The target is the CRISPR type III-B/RAMP module-associated protein Cmr5 from Acetobacteraceae.

Target sequence: MKEIEWSPTSGADAGKKFVITRMSAFAADKWARHTIKALIQAGVKVPPSGIKAGLLGMSGLAMNIFGYMDNEECDKAFEALMKCAKIVRAGTVPSEILDADIDDAETLVKLREEAFKLHVDFFKAAAYQISPLVAALTPQGDTANPQAA

Starting minibinder: HLSMAEIYKLARKLLSEYLKDEGIPEDLISLLAHGVTFAVNAMPKNADEAYEKLMEFIKEAEKDDKEMGEALRKVVEKNKDKIKEIFDILMKQQ

Folding the sequences together gives this model.
């Protein structure tokens, strides 16, 4: 799935129409690899069972893992996700979201979440490729100790 | 105050120690440590609330992998008192 339409159902932004478009495959791959590497640098280990059990998937758990990242890396990851979103005003093509378009903080949270869902397969693929390699390079490969390695 | 990553490390250590006799695979311990960390990060009022947030984590995991989620649920429910003790320790770090 490369594009979705999303509208808040409640609150001050209810009924506004957003279009969220997945990054190009190459940009999505790069973003996913950089984001997984940032999680590894924070000392977070994602075991294969965690990938399968939705720790990185569509179940709503994945947004919690961004809490492990330092603020700078989290901001970069979230900024890229927000760039996937545009607003559709009456009679217009999808356009850049302006500050005045958003009345609820929850709207930004949901837009990031919907954008992330479009990238889950790239994110999971990056985790499988990078996470096992990092574990193989550290003798305590099962530790989640940040930066200690 | 510990960072979220530091809470994860301590949670994993405590789970390994307190659940040593349960024969839980390392992979499952790591996953449970994430759930415990997320529960603490949600700023629960007490260990009972933290436990309920952990049960919410397990419920979400069951949506993606029923067998894995049931395995987590069994361990957590069997060891409820030990899990709450771990939450008491972790919450004092915040």
């Amino acid at each position: 799935m490369k594009e979705i339409e999303w509208s808040p159902t409640s609150g001050a932004d209810a009924g506004k129409k957003f279009v969220i478009t997945r990054m190009s495959a190459f940009a999505a791959d790069k973003w996913a690899r950089h984001t997984i590497k940032a999680l590894i640098q924070a000392g977070v280990k994602v075991p294969p069972s965690g990938i399968k059990a939705g720790l990185l998937g569509m179940s709503g758990l994945a947004m919690n893992i961004f809490g492990y990242m330092d603020n700078e890396e989290c901001d970069k990851a979230f900024e890229a996700l927000m760039k996937c979103a545009k607003i559709v005003r009456a009679g217009t093509v999808p356009s850049e979201i302006l500050d005045a378009d958003i009345d609820d903080a929850e709207t930004l949270v949901k837009l990031r979440e919907e954008a992330f869902k479009l990238h889950v397969d790239f994110f999971k693929a990056a985790a499988y490729q990078i996470s096992p390699l990092v574990a193989a390079l550290t003798p305590q490969g099962d530790t989640a100790n940040p930066q200690a390695a | 105050h510990l960072s979220m990553a530091e809470i994860y490390k301590l949670a994993r250590k405590l789970l390994s120690e307190y659940l040593k006799d349960e024969g839980i695979p390392e992979d499952l311990i790591s996953l449970l440590a994430h759930g415990v960390t997320f529960a603490v990060n949600a700023m629960p009022k007490n260990a009972d609330e933290a436990y309920e947030k952990l049960m919410e984590f397990i419920k979400e995991a069951e949506k993606d992998d029923k067998e894995m989620g049931e395995a987590l649920r069994k361990v957590v429910e069997k060891n409820k008192d030990k899990i709450k003790e771990i939450f008491d320790i972790l919450m004092k770090q915040q």

All structures and binding outcomes here are computed predictions, not measurements.

The first variant is D64G, with the starting design as the reference. Binder D64, in helix 3, rests against target A53 and G54 and hydrogen bonds to S59. Predicted affinity is about the same, so the aspartate stays. Glycine only grazes target K52 and A53, which suggests that the aspartate's contacts add little in this background.

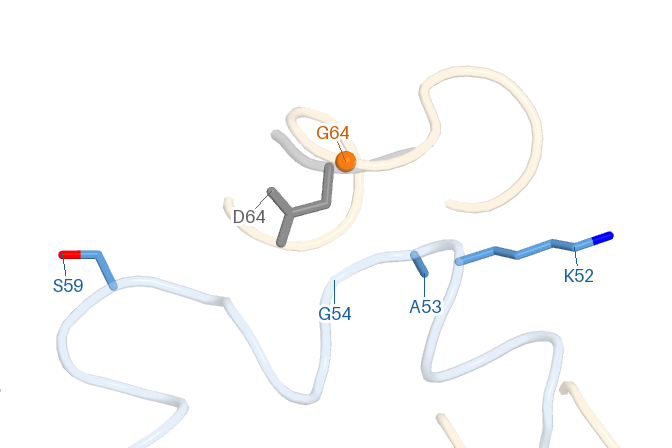
D64G near target K52, A53, G54 and S59, with the old side chain gray, the new residue orange and target residues blue. These views use one predicted model apiece and draw its polar contacts as dashes; a bond that most other predictions lack is treated as absent in the text.

M4K changes a methionine in binder helix 1 that lies against target G67 and Y68. This variant is predicted to bind far worse. It has no reliable bound structure, but a charged amine is probably a poor substitute for a nonpolar chain covering a tyrosine ring.

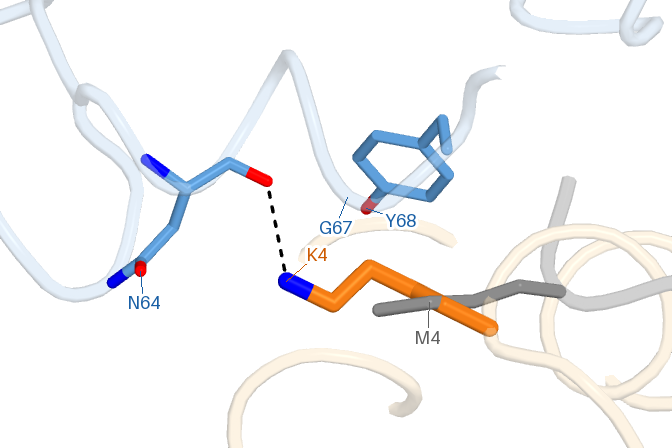
M4K beside target N64, G67 and Y68.

One turn along, Y8V replaces a binder tyrosine that also touches target Y68. The mutation is expected to reduce affinity sharply, and the binder's placement becomes uncertain. Valine may be too short to reach the target ring, and its beta branching is less suited to a helix.

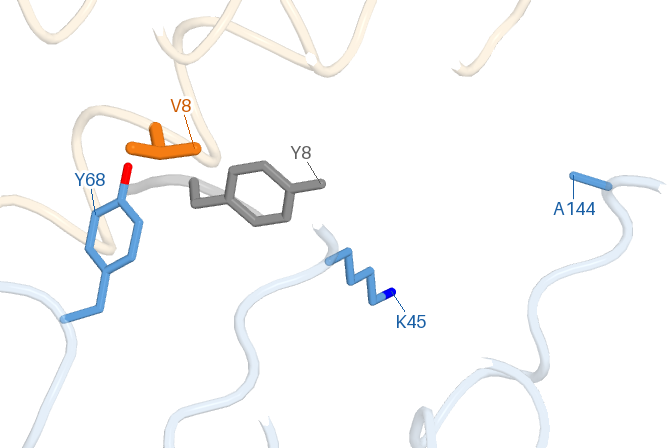
Y8V with target K45 and Y68.

H34D alters binder helix 2, where the histidine contacts target L55 and Y68 and hydrogen bonds to Y68 and the K45 backbone. Predicted affinity is much lower, with no dependable complex to inspect. Aspartate presumably puts a charge against a largely nonpolar surface while giving up the ring and its hydrogen bond donor.

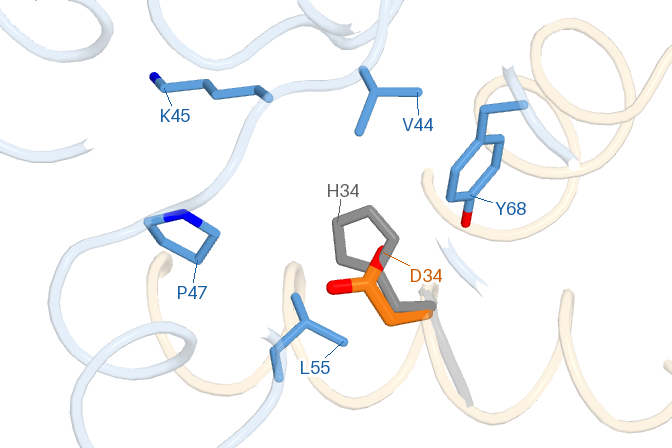
H34D overlaid on the reference pose, among target K45, L55 and Y68.

M4P puts proline in place of the binder methionine covering target G67 and Y68. It is expected to hurt badly, and no clear binding mode emerges. Proline could disturb the start of helix 1, though the explanation it shares with lysine is the loss of methionine's flexible nonpolar contact.

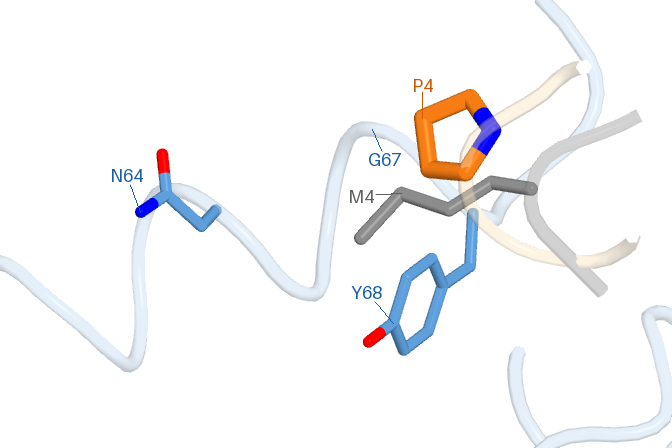
M4P beside target N64, G67 and Y68.

D27S shortens a residue in binder helix 2 that touches target P47 and S49 and is hydrogen bonded to S49 through both side-chain and backbone atoms. The variant is predicted to bind much worse and cannot be placed with confidence. Serine is polar too, but it likely lacks the reach and the branched carboxylate that support this network.

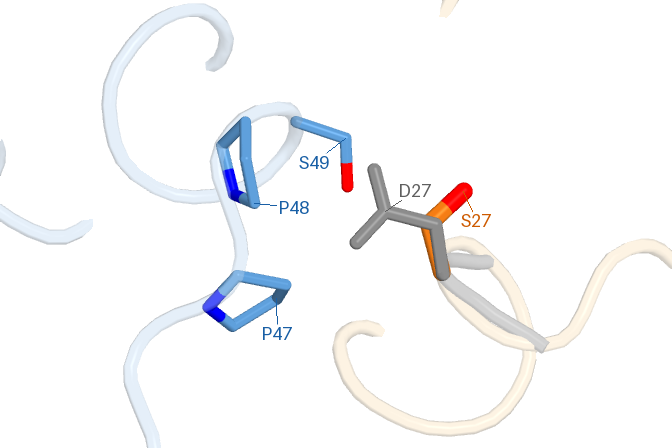
D27S overlaid on the reference pose, near target P47, P48 and S49.

H34M exchanges the binder histidine that meets target K45, L55 and Y68 for a flexible hydrophobic residue. Predicted affinity is far lower, and the bound geometry is unresolved. Taken with H34D, this suggests that the site needs ring packing and hydrogen bonding together, a combination neither replacement offers.

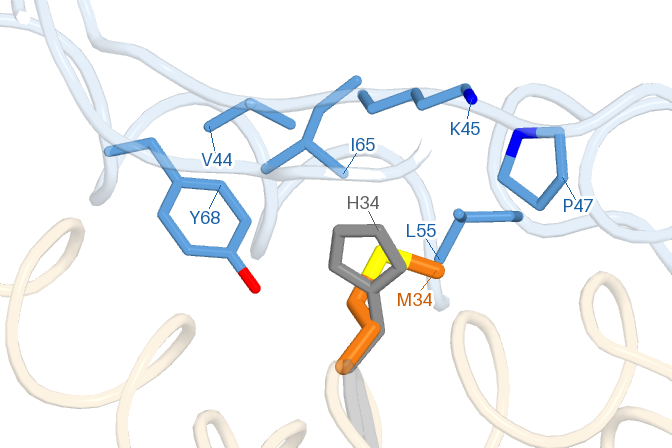
H34M overlaid on the reference pose, among target K45, L55, I65 and Y68.

R12D reverses a charge in binder helix 1, where the arginine only brushes target D142. This is expected to enhance affinity, and the variant becomes the reference. D12 forms a salt bridge with target K45, so the likely benefit is attraction where there had been like charges. That apparently outweighs the packing lost between binder D27, L31 and F38 and target P47, L55 and I65, respectively.

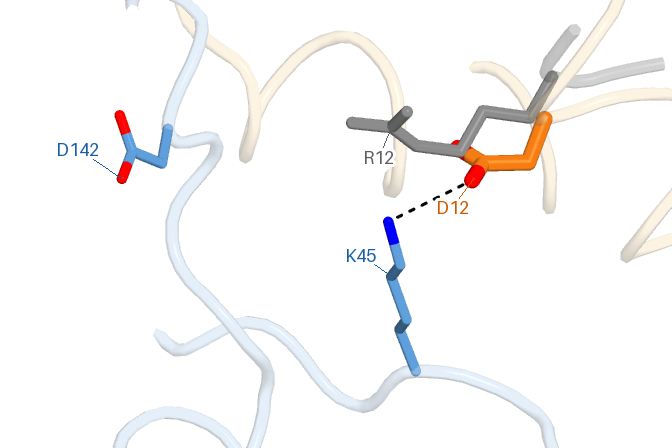
R12D with target K45 and D142.

On that background, S30H enlarges a serine in binder helix 2 that touches target P47. The variant is predicted to bind better, so H30 joins D12 in the reference. Histidine keeps the P47 contact and also reaches target K45, its ring probably covering surface that serine leaves open.

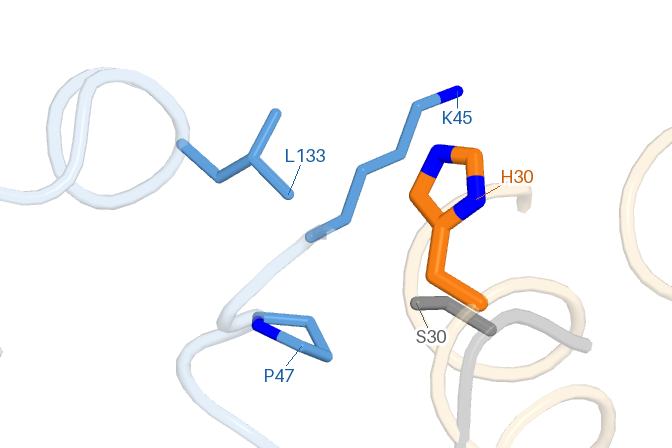
S30H near target K45, P47 and L133.

D64G is now applied to the updated reference, in which binder D64 lies against target A53 and G54 without the S59 hydrogen bond. Here it is expected to reduce affinity. Glycine again makes only glancing contact with target K52 and A53. Lost packing may contribute, but the contacts do not explain why the same mutation was neutral earlier.

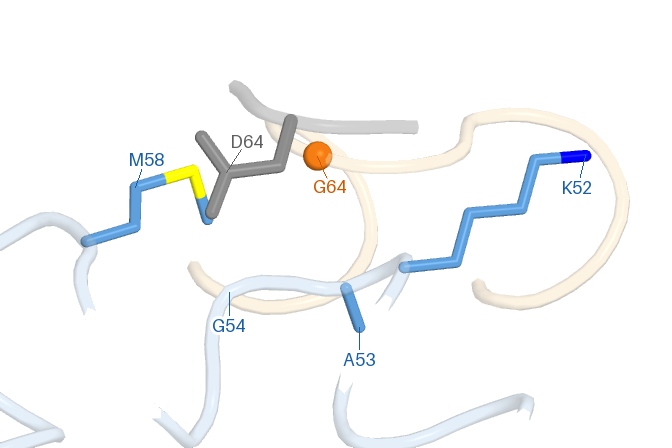
D64G near target K52, A53, G54 and M58.

H30T trades the binder ring resting on target K45 and P47 for a small, branched side chain. Predicted affinity is much lower. Threonine still touches both residues, but the surrounding contacts shift. Binder E26 gains a salt bridge to target K45 and binder A61 meets target A53, while binder A5 and Y8 lose target A42 and K45, respectively. Binder D27 also loses its hydrogen bond to the target S49 backbone. The histidine's bulk may therefore help set how the whole binder sits.

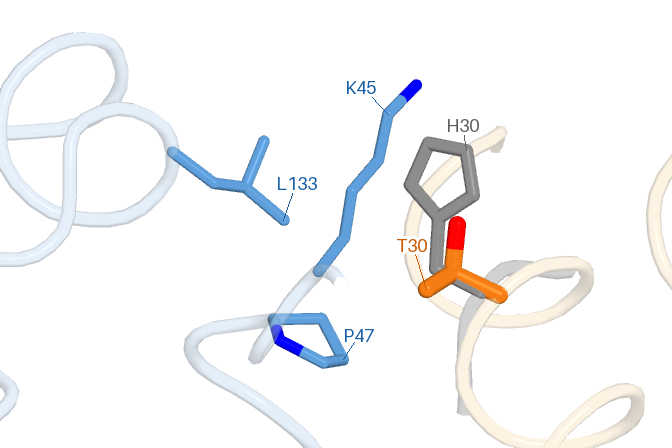
H30T near target K45, P47 and L133.

D64E keeps the charge but lengthens the binder side chain next to target A53 and G54. The variant is predicted to bind worse. Glutamate touches the same residues, so the contacts offer no clear reason; a more flexible chain may simply cost more to hold in place.

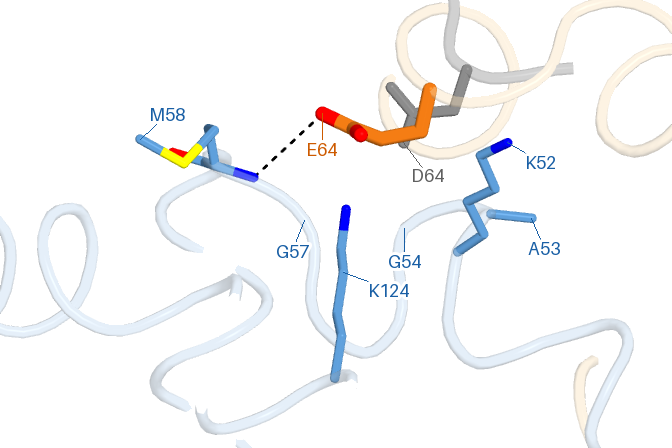
D64E with target K52, A53, G54 and M58.

F38D replaces a phenylalanine in binder helix 2 that nestles among target L55, N64 and Y68. It is expected to hurt severely and yields no trustworthy complex. The likely problem is that a large hydrophobic contact gives way to a carboxylate that would rather stay in water.

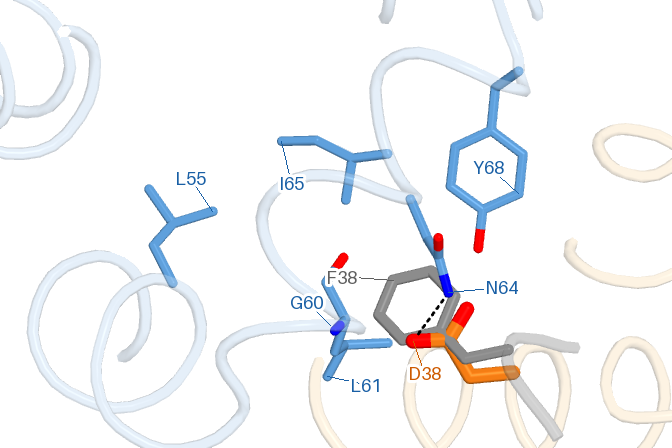
F38D among target L55, L61, N64, I65 and Y68.

D27M puts a nonpolar chain where the binder aspartate contacts and hydrogen bonds to target S49. Predicted affinity drops steeply. Methionine leans on target P47 instead, the S49 bonds disappear, and binder H30 loses its own contact with P47. Hydrophobic packing seems unable to stand in for the polar network.

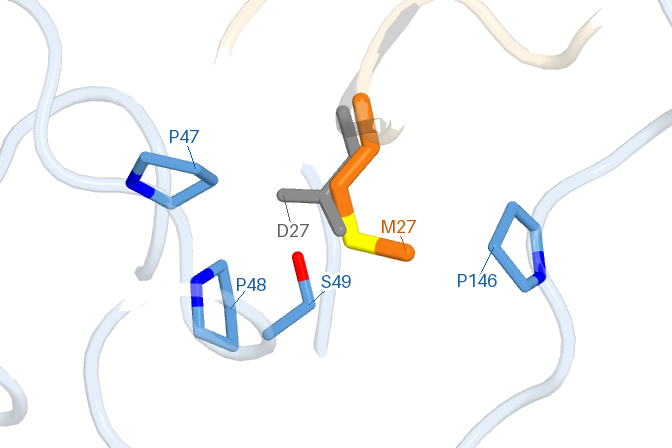
D27M near target P47, P48 and S49.

In binder helix 4, M68I changes a methionine lying against target S49 and A53. The mutation is expected to help, and it is carried forward with D12 and H30. Isoleucine keeps those partners and adds target K52, while binder H30 picks up target L133 and binder F57 picks up target M58. The stiffer, branched side chain may seat this edge of the interface more snugly.

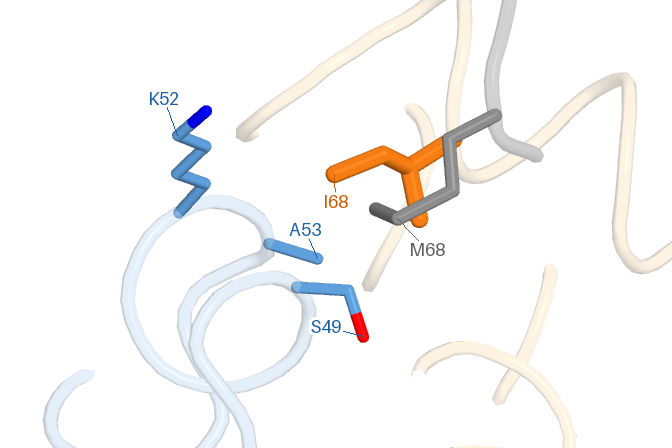
M68I against target S49, K52 and A53.

F38D returns in the reference carrying I68, where the binder ring still meets target L55, N64 and Y68. It is predicted to bind far worse. This time the aspartate is modelled with a hydrogen bond to target N64, but the ring's packing is gone and binder D65 loses touch with target A53. A polar bond appears to be poor compensation for that much nonpolar surface.

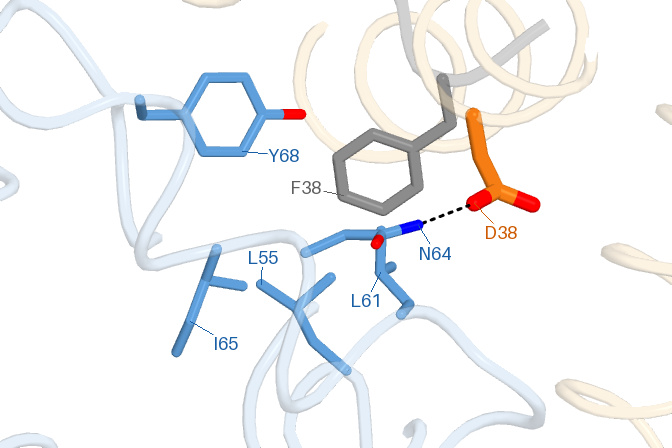
F38D with target L55, N64 and Y68.

D27W introduces a large aromatic group at the binder position that hydrogen bonds to target S49. This is expected to reduce affinity greatly. Tryptophan touches S49 but makes none of those bonds. Binder D65 gains a salt bridge to target K52, yet binder Y8, H30 and I68 lose target K45, L133 and K52, respectively. With serine, methionine and tryptophan all faring badly, the position probably depends on aspartate's particular bonding geometry.

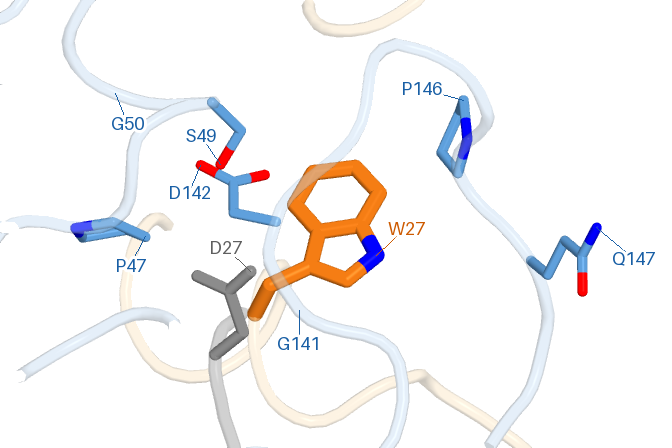
D27W near target P47, S49 and G50.

D64G is also tested alongside I68, with binder D64 now touching target A53 and G54 and hydrogen bonding to the G54 backbone. Predicted affinity is essentially unchanged, and the reference stays as it is. Glycine scarcely reaches target K52 and A53, but binder F57 gains contact with target L55 and binder E60 with target M58. These may offset the loss, which would fit a position whose value depends on its surroundings.

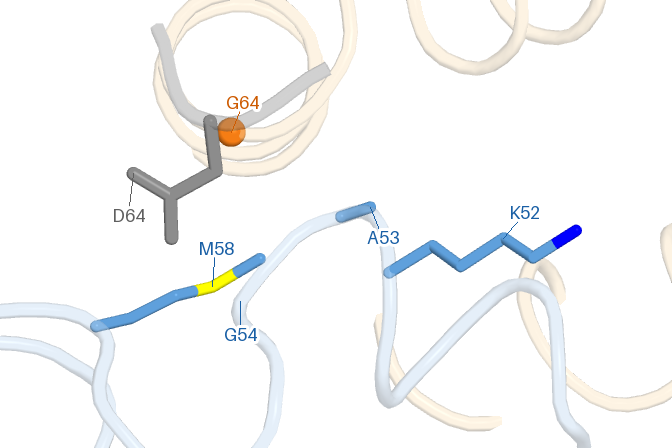
D64G beside target K52, A53, G54 and M58.

The best design of the series combines R12D, S30H and M68I. It is predicted to bind far better than the start, and its interface is modelled with confidence.

Final sequence: HLSMAEIYKLADKLLSEYLKDEGIPEDLIHLLAHGVTFAVNAMPKNADEAYEKLMEFIKEAEKDDKEIGEALRKVVEKNKDKIKEIFDILMKQQ

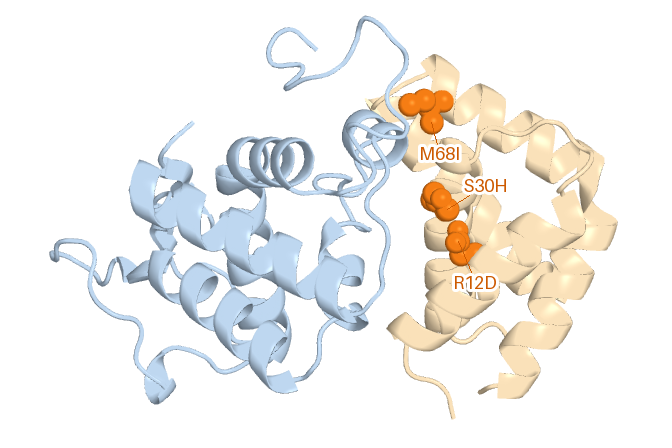
The final complex, with the target pale blue, the binder pale orange and the side chains from R12D, S30H and M68I as orange spheres.

For this target, the predictions favor a binder that surrounds target Y68 and the nearby L55 with nonpolar and aromatic side chains. Binder M4, Y8 and F38 supply these, and H34 adds a ring that also hydrogen bonds to target Y68 and the K45 backbone. The other anchor is polar, with an aspartate at binder position 27 bonded to target S49.

Around those anchors, predicted affinity benefits from a negative charge at binder position 12 facing target K45, a histidine at 30 spanning target K45 and P47, and an isoleucine at 68 against target S49, K52 and A53. Aspartate is the safest of the residues tried at binder position 64, since glycine is at best neutral and glutamate is expected to hurt.

The binder substitutions that the predictions argue against most strongly are lysine or proline at 4, smaller side chains in place of the rings at 8 and 30, a carboxylate at 34 or 38, and replacements at 27 or 34 that give up their hydrogen bonds.